# A nanobody interface on a bacterial YdhG-like protein

A loop glutamate was the most distinctive residue of the site on the target, a bacterial YdhG-like domain-containing protein. In the starting model it lay among three charged side chains of the binder, a 119-residue nanobody. All structures and binding effects described here are model predictions, and experiments might show otherwise.

Target sequence: MSETNQCESLEAYFNAQPEKTKQALLKLKECNLEVIPNTTELFNYNIPAYTLVEEGKREQQIMIAGYENHVGFYPNSTTIEKFKTELNGNKTGKGTVQFPLDKPLPKELIIKMIKFRLELLNTTKT

Starting nanobody: QVKLQESGGGLVQPGGSLRLSCASSVPVSSLIYVGWYRQAPGKQRELVAGIYGGRATYYADSVKGRFTISRDDAKNTVFLQMNSLTTEDTAVYYCNADIFSDGDLQDYWGQGTQVTVSS

Folding the sequences together gives this model.
Amino acid sequence: MSETNQCESLEAYFNAQPEKTKQALLKLKECNLEVIPNTTELFNYNIPAYTLVEEGKREQQIMIAGYENHVGFYPNSTTIEKFKTELNGNKTGKGTVQFPLDKPLPKELIIKMIKFRLELLNTTKT
Amino acid sequence: QVKLQESGGGLVQPGGSLRLSCASSVPVSSLIYVGWYRQAPGKQRELVAGIYGGRATYYADSVKGRFTISRDDAKNTVFLQMNSLTTEDTAVYYCNADIFSDGDLQDYWGQGTQVTVSS
Repeated sequence: MSETNQCESLEAYFNAQPEKTKQALLKLKECNLEVIPNTTELFNYNIPAYTLVEEGKREQQIMIAGYENHVGFYPNSTTIEKFKTELNGNKTGKGTVQFPLDKPLPKELIIKMIKFRLELLNTTKT
Repeated sequence: QVKLQESGGGLVQPGGSLRLSCASSVPVSSLIYVGWYRQAPGKQRELVAGIYGGRATYYADSVKGRFTISRDDAKNTVFLQMNSLTTEDTAVYYCNADIFSDGDLQDYWGQGTQVTVSS
């Protein structure tokens, strides 16, 4: 896979989404861009991913995905457990939370989760 | 574990049609992406059609207008309708699904179904 193919795949992915899903995904993307300096947007397993560190591999990435009636946010299992109480109104699983399209995204909570994830990686590097 | 089972292959004459099924052990609505791939003898496996969790579709240029991918949530099955078949479509067809499960991204393959287009 070339860099040109990944860019075309990312653009096609967002443009192909139903309008509500697309707008929710774009807001999730903006949350990652706001928090993560120098993040790289990748396309893995047919979804967008955002590196938490330069050249970060899967466990150093956050993923987002579009579905018919919700968007998925994949910050990792430790982050989901940390925010379990705040996520009580959402469907969660190991490393995953769903945000339904008929409700506003909880931007402040999402930003806190991304910051936690980034800080966790910085402390484990040492 | 996600299990995928393809069916619907067989022998058909040029110009004919087949419908392939990919049955899933989990809700197909929970899958990130399902792709139909094919591999002819001596060739590399290639993606021919795909469907995303939001139902957007992809088609390779070689099958556009002839193949249609669809998803039936009630049957937990993804279908590939193949029309106007030619001998160039002869291959083993596989479905592959991407999912976020058990804390990570994973993909699963079916065992494949043979499609043979011959006069």

Residues are numbered sequentially along each chain, without an antibody numbering scheme. The glutamate, target E68, formed salt bridges with binder R55 and R71 and lay near the like charge of binder D73. CDR1 met target N46 and I47, while CDR2 reached Y13, A16 and N46. CDR3 packed around target Y45, M63 and Y74 and paired its aspartates with R58 and K94. Each mutant was made from, and compared with, the best design so far, here called the baseline. All changes were in the binder.

## CDR1 and CDR3

Y33S in CDR1 with L105P in CDR3 was predicted to benefit binding relative to the starting design. Y33 had packed against target N46, and the serine kept that contact while adding a hydrogen bond. P105 retained the leucine's packing on target Y45 and M63 but not on R58, and binder F100 lost contact with target G95. A small hydroxyl may suit the asparagine's amide, and proline may stiffen the loop, but neither change was tested alone. This mutant became the baseline.

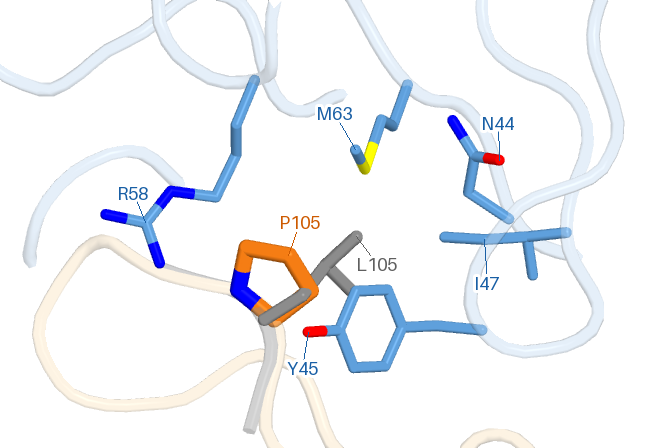
The L105P change near target Y45, R58 and M63, with the old side chain in gray, the new one in orange and target residues in blue. Throughout, dashed lines are the polar contacts of just the one model drawn; the description keeps to bonds found in a majority of the models.

Between the baseline and the CDR1 mutant S30T, neither was the better predicted binder. Serine and threonine both only grazed target Y67, so the extra methyl group probably had little to act on. S30 was kept.

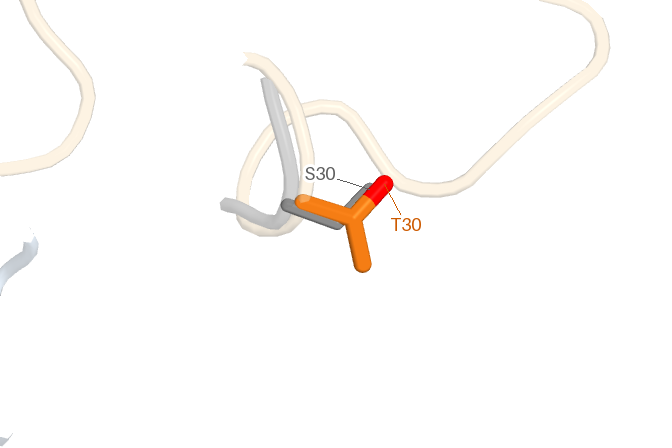
The S30T change, with no target residue close enough to be drawn.

As for D104G in CDR3, it was predicted to hurt binding severely. The aspartate had formed a salt bridge with target R58, and without it the complex could not be modelled with confidence. Losing the charge pair is a plausible cause, although glycine may also have loosened the loop. D104 remained.

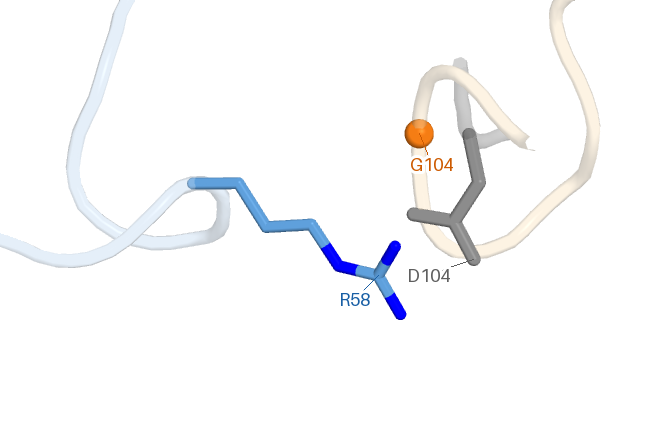
The D104G change beside target R58.

## CDR2 and the hydrophobic contacts of CDR3

With Y58N in CDR2, the complex was expected to be about as stable as before. The binder's tyrosine had only brushed target N46, and the asparagine made no consistent contact, which suggests a peripheral position. A backbone hydrogen bond from binder P105 to target R58 appeared without evident benefit, and the change was not kept.

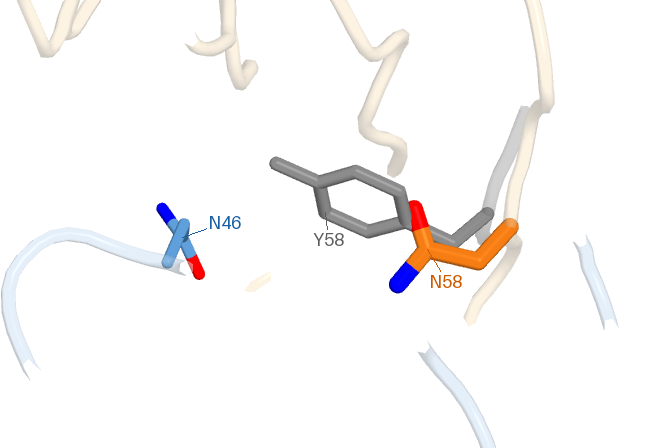
The Y58N change near target N46.

Owing to G54T, also in CDR2, the modelled complex weakened greatly. The glycine had rested lightly against target P18, G66, Y67 and E68, whereas the mutant found no reliable placement. Threonine branches at its β-carbon, right beside the backbone, and that shape may not have fitted among these residues. The baseline stood.

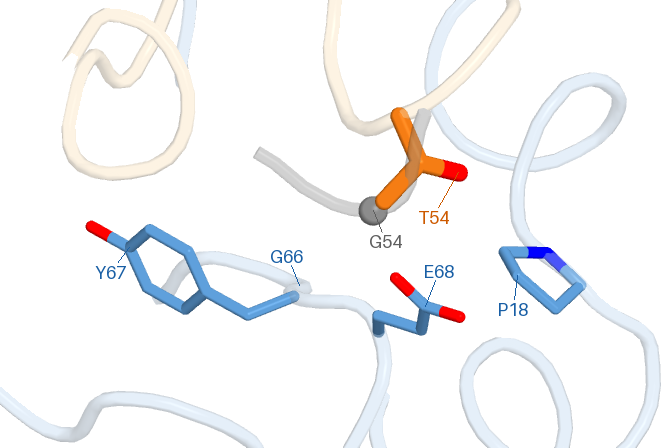
The G54T change among target P18, G66, Y67 and E68.

Carrying D98T and F100I in CDR3, the modelled complex appeared about as stable as the baseline. T98 still packed on target Y45 but lacked the aspartate's hydrogen bond to N46. F100 had touched target M63, Y74 and T96, of which isoleucine kept only Y74. Binder D102 traded its salt bridge with target K94 for packing, and binder Y52 reached target C7. The two changes may have offset each other, and neither was retained.

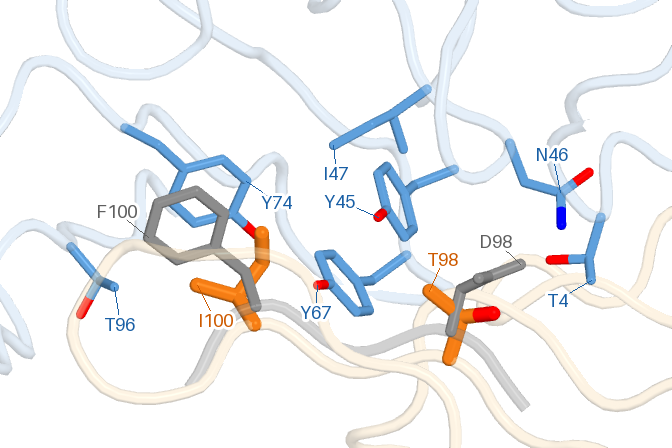
The D98T and F100I changes, with target Y45, N46, Y74 and T96 among the residues drawn.

G53A in CDR2 was predicted to be neutral for binding. The glycine's backbone hydrogen bond with target E68 gave way to alanine packing on Y67, and binder Y52 gained contact with target A16. There seemed to be room for a methyl group, but no net advantage, so G53 stayed.

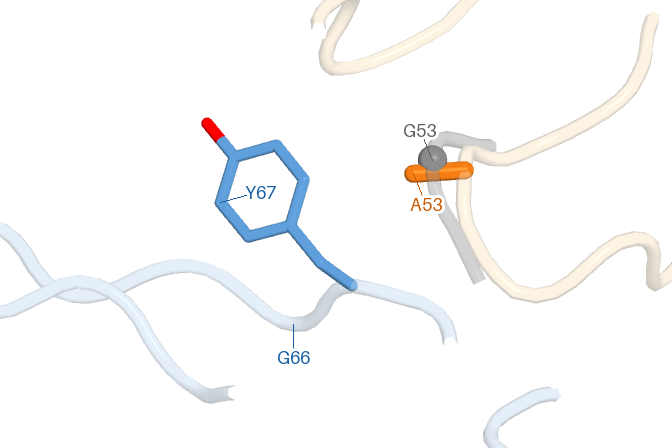
The G53A change beside target G66 and Y67.

Neither the baseline nor the neighbouring mutant Y52S emerged as the stronger predicted binder. The tyrosine had packed on target Y13 and N46, while serine scarcely reached Q17. Binder I32 lost target N46, and binder F100 lost target M63. New contacts near the target's N-terminus may have compensated, as binder S33 hydrogen-bonded to Q6 and binder Y37 packed on T4 and bonded to its backbone. The change was not adopted.

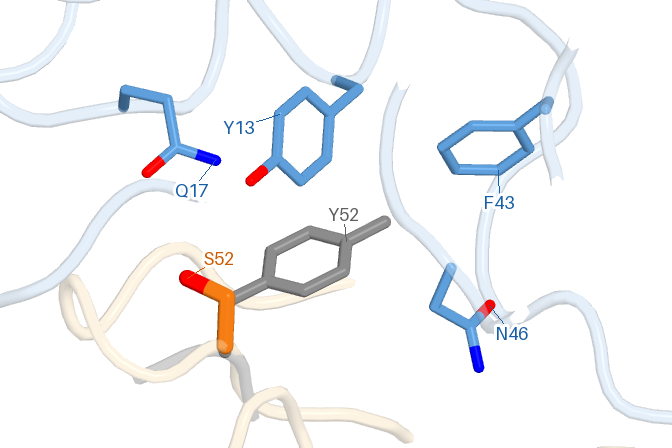
The Y52S change near target Y13, Q17, F43 and N46.

## The Y45–I47 and G66–E68 segments of the target

Turning to I32M in CDR1 with D98L in CDR3, the pair was predicted to hurt binding. I32 had packed on target N46 and I47, but methionine kept only I47. L98 touched target Y45 and N46 without the aspartate's hydrogen bond. Binder F100 and D107 also lost their packing on target M63 and Y45, respectively. This thinner packing may explain the decline, which could not be assigned to either change alone. Both were discarded.

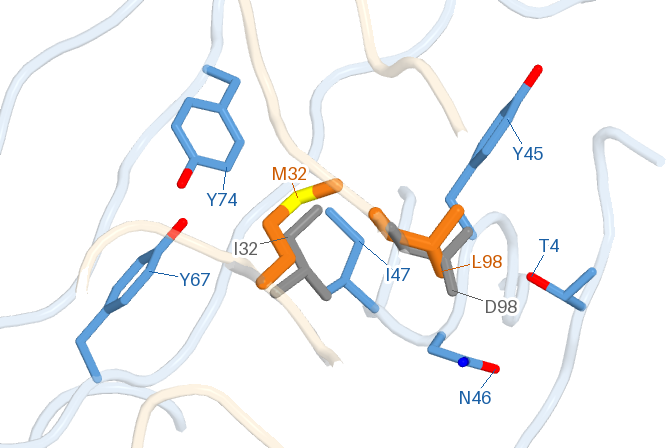
The I32M and D98L changes, with target Y45, N46 and I47 among the residues drawn.

With G53L and R55Y together in CDR2, the complex was expected to be far less stable. Both original residues had engaged target E68, the glycine through its backbone and the arginine through a salt bridge, and the mutant yielded no dependable arrangement. Leucine may have been too large where alanine had fitted, or the lost positive charge may have mattered. The baseline was unchanged.

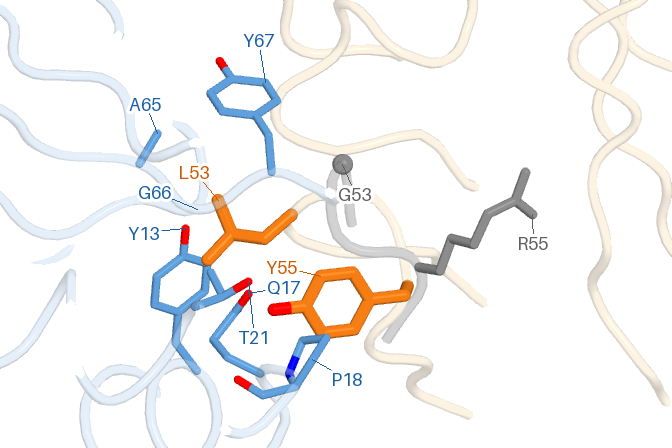
The G53L and R55Y mutant laid onto the earlier design's pose, near target Q17, P18, G66 and Y67.

As a result of Y52G in CDR2, the predicted complex weakened sharply. Packing on target Y13 and N46 vanished, the nanobody shifted, and binder I32 lost target N46, although binder G54 gained a backbone hydrogen bond with target G66. Since serine had been tolerated, loss of the ring was an insufficient explanation. A third consecutive glycine may instead have left the loop too flexible. Y52 was kept.

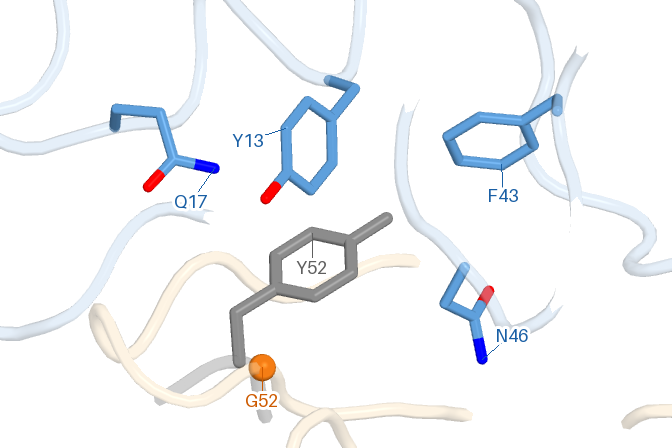
The Y52G change near target Y13, Q17, F43 and N46.

Bearing D98N in CDR3, the modelled complex appeared more stable than the baseline. Asparagine preserved the packing on target Y45 but lost the hydrogen bond to N46, so the contacts did not explain the gain. A neutral polar group may be cheaper to bury than a carboxylate, a reading compatible with the paired threonine and leucine mutants. D98N entered the baseline.

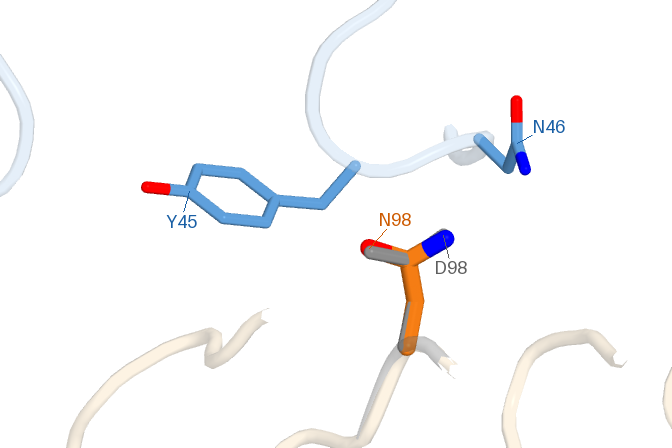
The D98N change beside target Y45 and N46.

## The target surfaces around Y74 and P18

I32M in CDR1 combined with F100A in CDR3 was predicted to be highly detrimental. Methionine again kept target I47 and lost N46, while alanine retained only Y74 of the phenylalanine's three partners. The nanobody moved, and the salt bridge between binder D102 and target K94 broke. Alanine may have been too small to brace CDR3, though I32M could have contributed. Neither was carried forward.

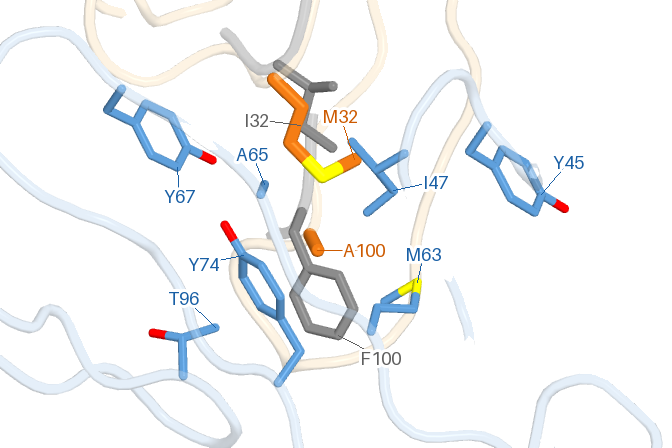
The I32M and F100A changes, with target I47, M63, Y74 and T96 among the residues drawn.

Of the baseline and the CDR2 mutant G54S, the better predicted binder was the mutant. Where glycine had made only glancing contacts, serine hydrogen-bonded to target Q17, packed on P18 and Y67, and formed a backbone hydrogen bond with G66. It apparently supplied a useful hydroxyl without the branch carried by threonine. This mutant became the baseline.

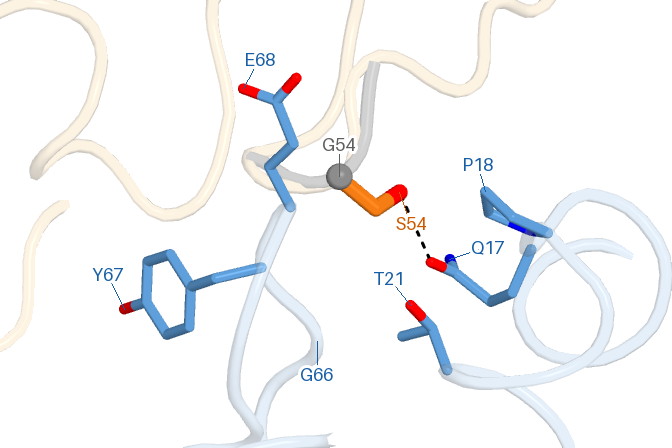
The G54S change among target Q17, P18, G66 and Y67.

As for S54I at the same position, it was predicted to impair binding greatly. Isoleucine packed on target P18, Y67 and E68 but lost both of serine's hydrogen bonds. Target E68 also lost its backbone bond with binder G53 and its salt bridge with binder R71. Target N46 gained contacts with binder Y52 and N98 while losing I32. As with threonine, a β-branched side chain probably crowded this site, and S54 was retained.

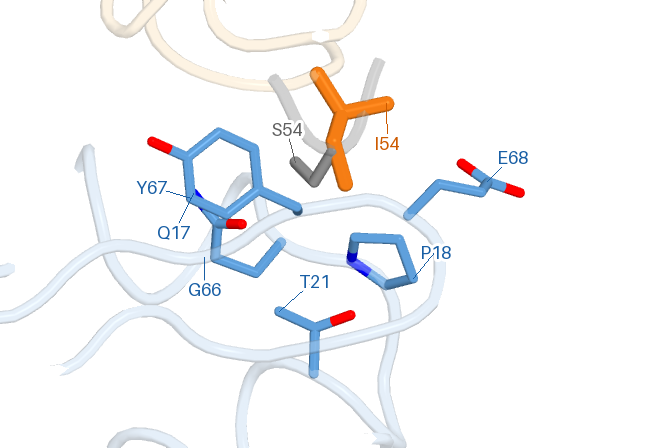
The S54I change among target Q17, P18, G66, Y67 and E68.

## What the predictions favor

The best design carried Y33S, G54S, D98N and L105P. Its interface was modelled with confidence, and it was predicted to bind far better than the starting nanobody.

Final nanobody: QVKLQESGGGLVQPGGSLRLSCASSVPVSSLISVGWYRQAPGKQRELVAGIYGSRATYYADSVKGRFTISRDDAKNTVFLQMNSLTTEDTAVYYCNANIFSDGDPQDYWGQGTQVTVSS

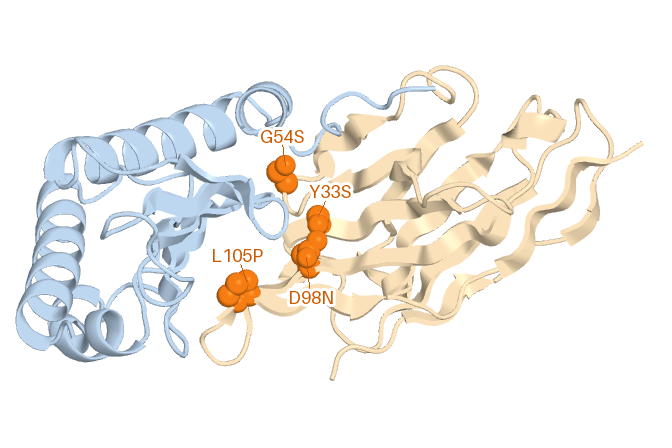
The whole final complex, with the target in pale blue, the binder in pale orange and the side chains that differ from the start as orange spheres.

The predictions favored a small, unbranched hydroxyl side chain at binder position 54, facing target Q17 and P18, and a neutral amide at 98, against target Y45. Serine at 33, bonded to target N46, and proline at 105, on target Y45 and M63, were favored as a pair. They also supported keeping an acidic residue at 104 opposite target R58. Less certainly, because the evidence came from double mutants, they supported I32 against target I47, a sizeable hydrophobic residue at 100 against target Y74, and a small residue at 53 with R55 beside target E68. Binder positions 30 and 58 were indifferent to the changes tried. The clearest things to avoid were β-branched side chains at 54 and glycine at 52 or 104.